# A nanobody against the HsaB reductase

The target is HsaB, the reductase subunit of a flavin-dependent monooxygenase from Streptomycetaceae, and the binder is a 118-residue nanobody.

Target sequence: MAVDTNRFREFFGSFPTAVAIVTALDERNEPRGFTCNALTAVSAEPPLLSVCVDRRSQTLPALAHSGAFVVHVLAEGAQEASELFAGKSERKFAGRGWKPSSVAQGAPVLADIALAYAECSVVQRVEAGDHWIYIARVDGAAVFPRRPLLYHQRHYRVWSPAGQLTTLAR

Starting nanobody: QVQLVESGGGLVQPGGSLRLSCAASGFTLSQYYINWYRQVPGQGLEWVTSIFRDGSTIYADSVKGRFTVSRDNPKSTVSLQMNSLKPEDTGVYYCMALTTRRGIERHWGQGTQVTVSS

In silico complex, binder last:
């Protein structure tokens, strides 16, 4: 007997996560993207990760077309971008600077909101209930000295490392 | 030489059916993802459906329940069964084969015309 939806959501609400945005370029060279928190390291050799994509995501056609994407681990201060990409707005990229990835078939790189990003090629898709599990090879990556945007109990949080509350020197 | 050729297009009345075929030569089709697109005159390319290496499928909302994509790897073909056709389905239909095994490779067909008109 499977748990009901409320208990399932209660369990995962207790699990603090980073927040990610996945981007891809569609067949008309238009940027597409969505917010997710189901990012997992799969393998170091070869370098593989997974992301989960809702079966109803408007980004699925772009993933199917390009076979490539960029996943961004969001930095502190990117809450508004996280909320925008979680919805179905036609204006997710309006007024937003981005660079096409030369490694991931032109997928948008949103470096200004990222703690880190990975440029990926899709290796495998697995249908799993109301989502697809996308397994992808990491072909490029960048990491920045920024604090993460966190999500826990339906709230955005910031990590404050211990010992940084000194009032001397500086 | 790598080739991908669509066939099965034509003129059909609204509510009718057509079966498109996409035939591959010069590569092993079973190793590729297959996408179908259509181009309506005066508009850009529109994604229609995809069939993956494991046989799983996804469809554009505009064609769900009316179109069915399937693959026959022994015959090196992918088929698109198009039922309950509407004038809005008129366009040139293209198949595209995609692989990411050694970098991203795409092969496009030349297209086949579908016209849905009284």
């Amino acid at each position: 007997m499977a748990v009901d939806t409320n208990r399932f959501r209660e369990f995962f609400g207790s699990f603090p996560t980073a927040v990610a945005i996945v981007t891809a370029l569609d067949e008309r060279n238009e940027p597409r993207g969505f917010t997710c928190n189901a990012l997992t390291a799969v393998s170091a050799e070869p370098p593989l990760l997974s992301v989960c994509v809702d079966r109803r995501s408007q980004t699925l056609p772009a993933l199917a077309h390009s076979g490539a994407f960029v996943v961004h681990v969001l930095a502190e201060g990117a809450q508004e971008a996280s909320e925008l990409f979680a919805g179905k707005s036609e204006r997710k990229f309006a007024g937003r600077g981005w660079k096409p990835s030369s490694v991931a078939q032109g997928a948008p790189v949103l470096a200004d909101i990222a703690l880190a990003y990975a440029e990926c090629s899709v290796v495998q898709r697995v249908e799993a209930g109301d989502h697809w599990i996308y397994i992808a090879r990491v072909d490029g990556a960048a990491v920045f000295p920024r604090r993460p945007l966190l999500y826990h109990q339906r709230h955005y949080r910031v990590w404050s490392p211990a010992g940084q509350l000194t009032t001397l020197a500086r | 030489q790598v080739q991908l050729v669509e066939s099965g297009g034509g003129l059909v009345q609204p509510g009718g059916s057509l079966r498109l075929s996409c035939a591959a030569s010069g590569f092993t089709l079973s190793q590729y993802y297959i996408n179908w697109y259509r181009q309506v005159p005066g508009q850009g390319l529109e994604w229609v459906t995809s069939i993956f290496r494991d046989g799983s499928t996804i469809y554009a909302d505009s064609v769900k329940g009316r179109f069915t994509v399937s693959r026959d790897n022994p015959k090196s073909t992918v088929s698109l069964q198009m039922n309950s056709l509407k004038p809005e389905d008129t366009g040139v239909y293209y198949c595209m084969a995609l692989t990411t095994r050694r970098g991203i490779e795409r092969h496009w067909g030349q297209g086949t015309q579908v016209t849905v008109s009284s």

Residues are numbered sequentially along each chain, without an antibody numbering scheme. The site spans a helical stretch around target residues Pro61 to Ser66, strand residues including Ser121 to Val123, Arg125, Trp132 and Arg137, and loop residues such as Glu27, Arg28 and Gln105. Every structure and outcome here is a computational prediction, and none comes from an assay. Each mutant is built on, and compared with, the best design so far, the incumbent.

## The helix end and the CDR2 edge

With Arg106→Lys in CDR3, the binder is predicted to bind the target more readily. Arginine hydrogen-bonds to the target's Gln105 and the backbone of His65 and Ser66. Lysine keeps only the His65 bond and rests against Ser66, while binder Leu98 gains contact with target Gly67, and binder Ile104 with target Ala68. The slimmer side chain may let the loop settle closer. This mutant becomes the incumbent.

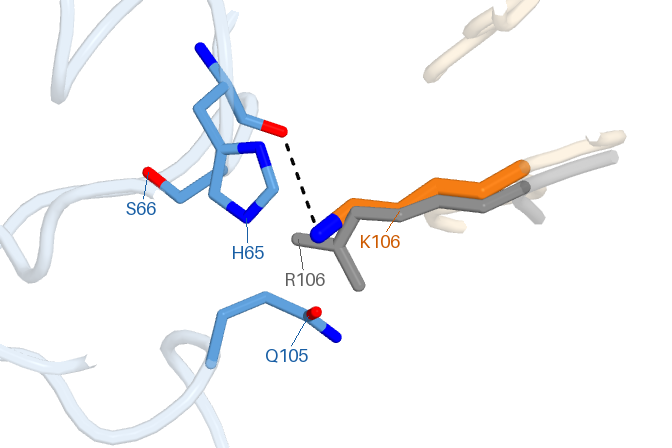
Arg106→Lys beside target His65, Ser66 and Gln105, with the old side chain gray, the new one orange and target residues blue. Each close-up shows one of several predicted models, with close polar atoms joined by dashes; the description keeps to bonds found in a majority of the models.

What Phe52→Glu produces in CDR2 is far weaker predicted binding. The ring lies against target Arg125, and with glutamate no reliable pose emerges. An opposite charge looks attractive on paper, but the arginine seems better served by a broad, flat surface. Phe52 stays.

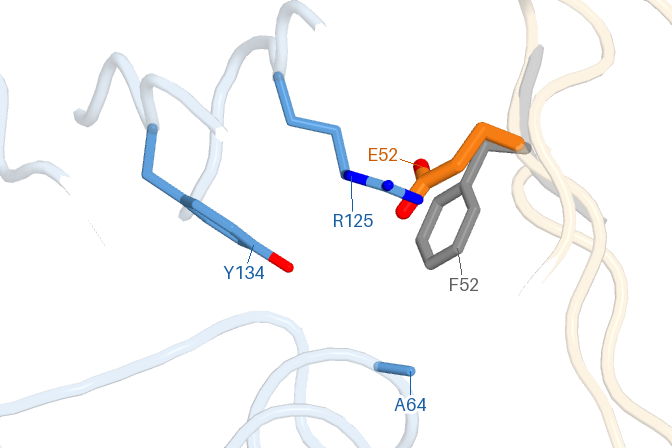
Phe52→Glu, laid onto the incumbent's pose, near target Ala64, Arg125 and Tyr134.

Ile58→Leu, also in CDR2, likely makes the nanobody a tighter binder in the model. Isoleucine only grazes target Leu60, Ala64 and Trp132, and leucine grazes just the first two. However, binder Tyr33 now leans on Ala64 and hydrogen-bonds to its backbone, so the benefit may be indirect. Leu58 is carried forward.

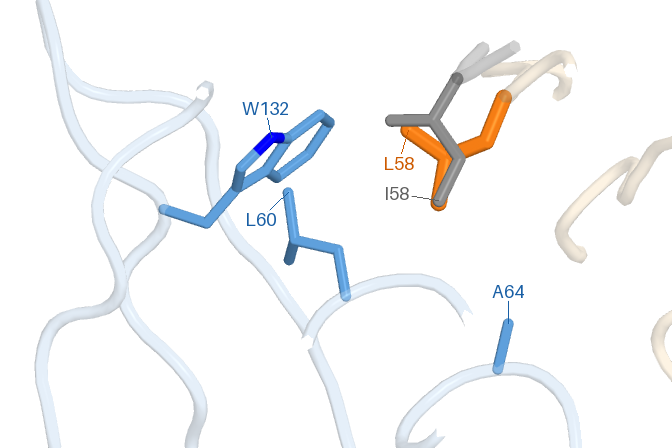
Ile58→Leu near target Leu60, Ala64 and Trp132.

## CDR3 and CDR2 along the strands

My read on Ser56→Arg, Leu98→Phe and Thr100→Ser together is a large predicted loss of affinity. In the incumbent, Ser56 skims target Trp132 and Leu98 sits on Gly67. Thr100 nestles against target Ser121 and Val122, hydrogen-bonding to Val122's backbone and, through its own backbone, to Arg137. The mutant has no dependable pose and is dropped, with no single substitution identifiable as the cause.

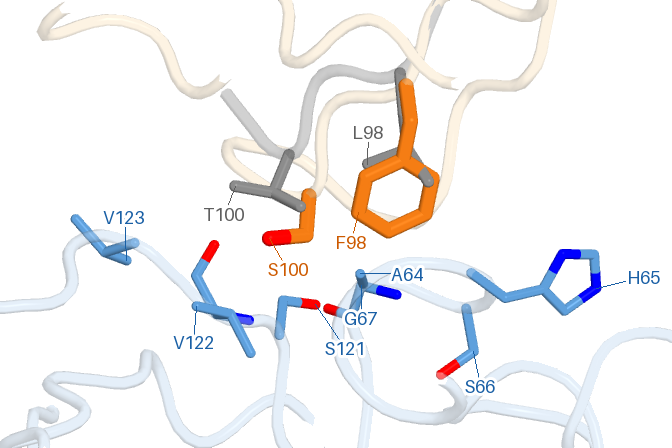
Thr100→Ser and Leu98→Phe, laid onto the incumbent's pose, near target Ala64 to Gly67 and Ser121 to Val123.

With Gly103→Asn in CDR3, the binder is expected to bind less readily. Glycine brushes target Arg137, whereas asparagine finds no lasting contact, and binder Tyr33 loses its hold on target Ala64. Glycine may permit a loop shape that positions the rest of the binder well, and it is retained.

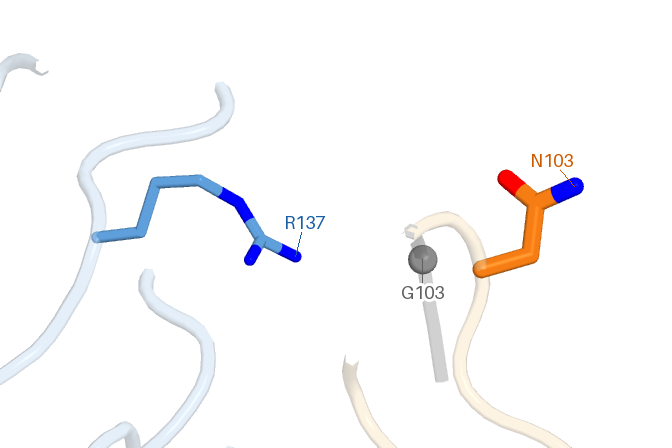
Gly103→Asn near target Arg137.

What Arg53→Gln, Gly55→Asp and Ser56→Thr produce in CDR2 is tighter predicted binding. Positions 53 and 55 have no stable contact in either the incumbent or the mutant. Thr56 settles against target Trp132, which serine only skimmed, and hydrogen-bonds to Arg125. Its extra methyl group plausibly suits the indole ring, though the credit belongs to the set. All three are kept.

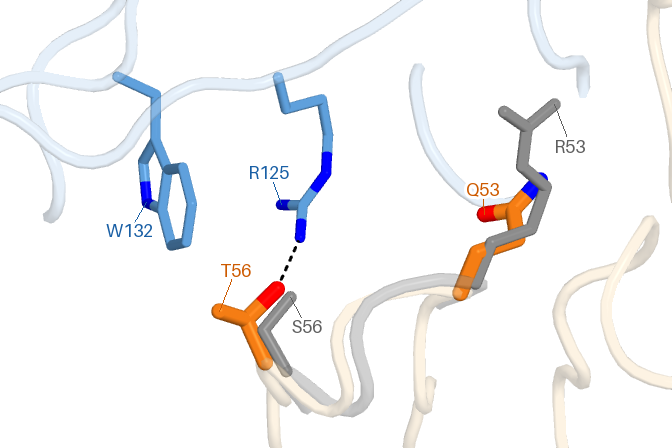
Ser56→Thr and Arg53→Gln near target Arg125 and Trp132.

Thr100→Ser, Ile104→His and Lys106→Leu likely make the nanobody a far looser binder, by prediction, than the incumbent. Thr100 loses its methyl group, Ile104 trades its greasy surface against target Ala68, Gln105 and Ser121 for a polar ring, and Leu106 lacks lysine's amine for bonding to His65. Any of these could explain why no convincing pose is found, and none is kept.

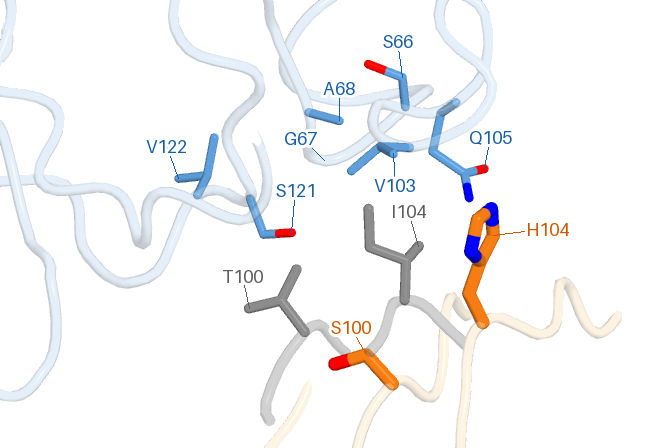
Thr100→Ser and Ile104→His, laid onto the incumbent's pose, near target Ser66 to Ala68, Gln105, Ser121 and Val122.

## Around Arg125 and the outer loop positions

My read on Phe52→Ser is a steep fall in predicted affinity. Serine is too small to replace the ring's contact with target Arg125, and the model cannot place the binder with confidence. Since a neutral residue fares poorly here just as glutamate does, the missing ring is the likelier common cause. The incumbent stands.

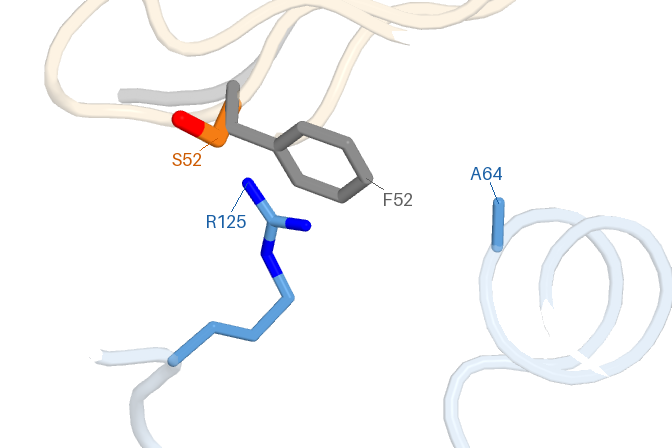
Phe52→Ser, laid onto the incumbent's pose, near target Ala64 and Arg125.

With Leu29→Phe in CDR1 and Arg102→Asp and Glu105→Thr in CDR3, the binder is predicted to bind more readily. None of these positions touches the target steadily, before or after. Elsewhere, binder Tyr33 gains packing and a hydrogen bond with target Arg125, Thr56 gives up its bond to that arginine, and Leu58 meets Trp132. The contacts do not reveal which substitution drives this shift. The mutant becomes the incumbent.

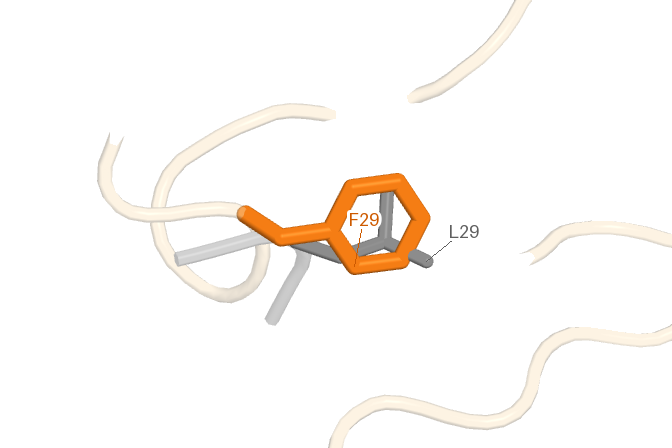
Leu29→Phe, with no target residue close enough to be drawn.

What Phe52→Ser produces on this new background is, again, far weaker predicted binding. With the ring gone from target Arg125, no trustworthy pose remains. Tyr33's new contact with that arginine apparently cannot stand in for it, so Phe52 stays.

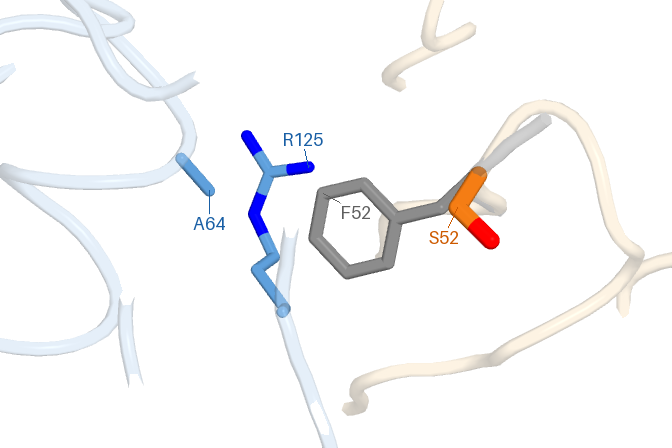
Phe52→Ser, laid onto the updated incumbent's pose, near target Ala64 and Arg125.

## The surface from Ala64 to Val122

Leu58→Phe, Leu98→Ile and Thr100→Asp likely make the nanobody a much looser binder in the model. The original residues cover target Trp132, Ser66 and Gly67, and the Ser121–Val122 strand. The mutant, which adds bulk, moves a branch and introduces a charge at these respective spots, has no settled pose. The effects cannot be separated, and all three are discarded.

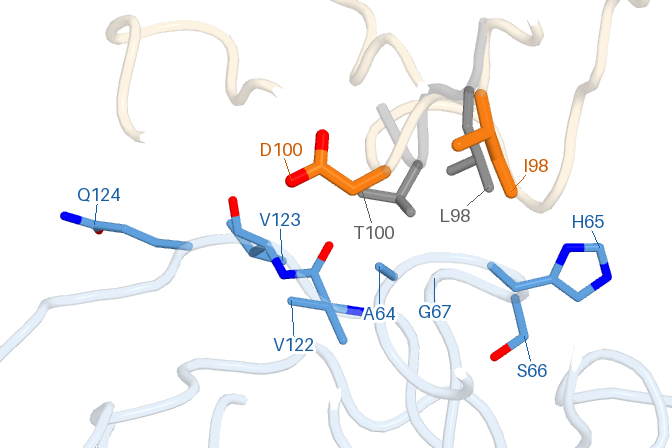
Thr100→Asp and Leu98→Ile, laid onto the incumbent's pose, near target Ala64 to Gly67 and Val122 to Gln124.

My read on Tyr33→Phe, Asn35→Lys and Ile104→Val is a large drop in computed affinity. Tyr33 hydrogen-bonds to target Arg125 and the Ala64 backbone, and Asn35 also bonds to that backbone. Phenylalanine lacks the hydroxyl, lysine is long and charged, and valine offers less surface to target Ala68, Gln105 and Ser121. No reliable pose survives the combination, which is set aside.

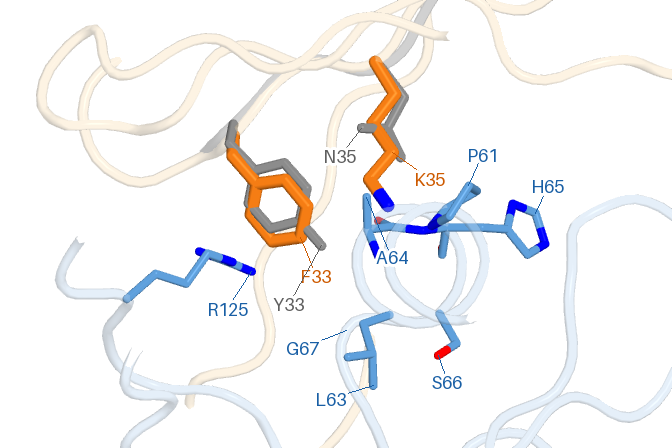
Tyr33→Phe and Asn35→Lys, laid onto the incumbent's pose, near target Pro61, Leu63 to Gly67 and Arg125.

With Leu98→Ser, the binder is expected to bind far less readily. Leucine lies over target Ser66 and Gly67, and the serine mutant cannot be placed convincingly. Glycine leaves the target's backbone exposed, and a small polar side chain probably fails to cover it. Leu98 stays.

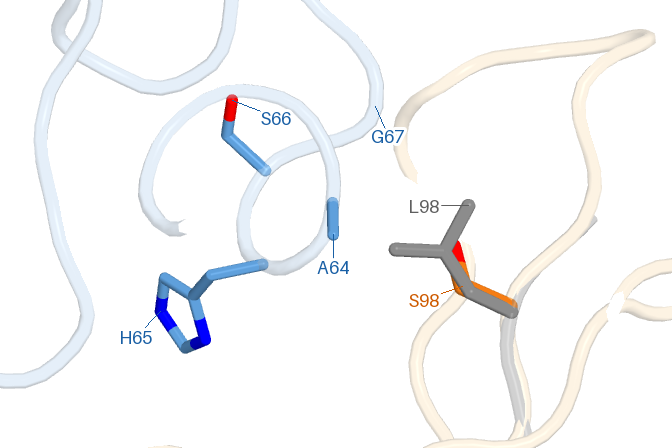
Leu98→Ser, laid onto the incumbent's pose, near target Ala64 to Gly67.

What Thr100→Ile produces is much weaker predicted binding. Threonine fits among target Gly67, Ser121 and Val122 and hydrogen-bonds to the Val122 backbone. Isoleucine keeps the branching but is larger and has no hydroxyl, and the pose becomes uncertain. The spot seems to need a compact, polar group, and Thr100 is retained.

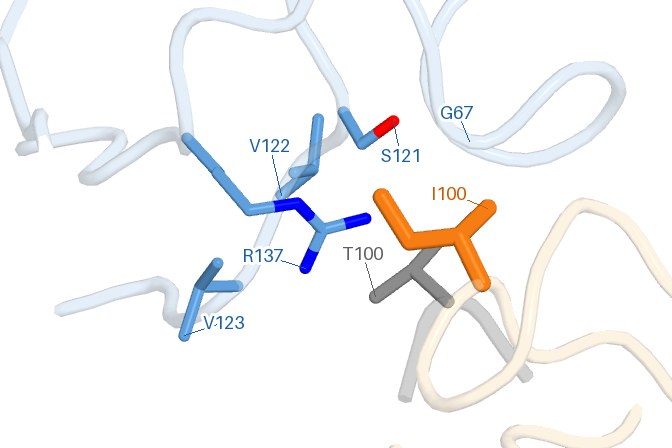
Thr100→Ile, laid onto the incumbent's pose, near target Gly67, Ser121 to Val123 and Arg137.

Leu98→Arg likely makes the nanobody a far looser binder, as modelled. A long, charged side chain replaces the leucine over target Ser66 and Gly67, and no credible pose results. Together with the serine mutant, this suggests a preference for a medium-sized nonpolar residue. The incumbent is unchanged.

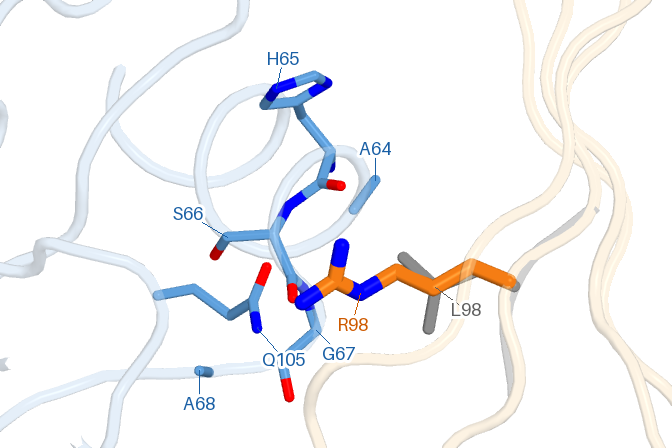
Leu98→Arg, laid onto the incumbent's pose, near target Ala64 to Ala68 and Gln105.

My read on Leu58→Ile, Thr105→Glu and Lys106→Arg, each restoring a starting residue, is a probable loss of predicted affinity. Ile58 still meets target Trp132, and binder position 105 remains out of steady contact. Arg106 keeps the His65 bond and regains one to target Gln105, but Leu98 loses Gly67 and Ile104 loses Ala68. This mirrors the first mutant, suggesting that close packing matters more than the extra bond, although three substitutions share the result. The reversions are not kept.

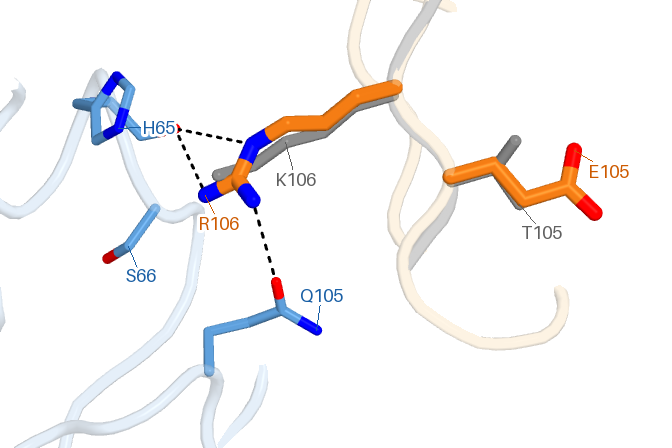
Lys106→Arg and Thr105→Glu, with target His65, Ser66 and Gln105.

## What HsaB asks of a binder

The best design overall carries Leu29→Phe, Arg53→Gln, Gly55→Asp, Ser56→Thr, Ile58→Leu, Arg102→Asp, Glu105→Thr and Arg106→Lys. It is predicted to bind far better than the starting nanobody, with a confidently modelled interface.

Final sequence: QVQLVESGGGLVQPGGSLRLSCAASGFTFSQYYINWYRQVPGQGLEWVTSIFQDDTTLYADSVKGRFTVSRDNPKSTVSLQMNSLKPEDTGVYYCMALTTRDGITKHWGQGTQVTVSS

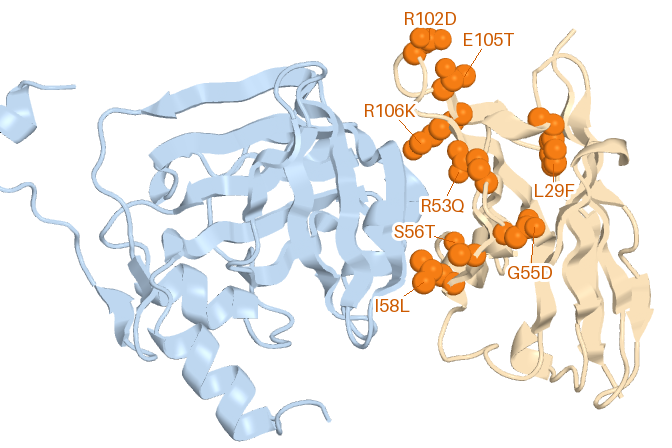
The final complex, with the target pale blue, the binder pale orange and side chains that differ from the start as orange spheres.

The predictions favor an aromatic ring at binder position 52 against target Arg125, leucine at 98 over Ser66 and Gly67, and threonine at 100 bonding to the Val122 backbone. They also prefer lysine to arginine at 106, leucine to isoleucine at 58, and glycine to asparagine at 103.

Binder Tyr33 and Asn35 supply hydrogen bonds to the target's Ala64 backbone, while Thr56 and Ile104 add compact packing, though none of these is tested alone. Framework residues Tyr37, Leu45, Trp47 and Trp108, never varied, hold the area around target Glu27, Arg28, Pro61 and His65.

The predictions argue against small polar or charged residues at 52 and 98, and against a larger nonpolar one at 100. They favor preserving these anchors and adjusting the residues around them.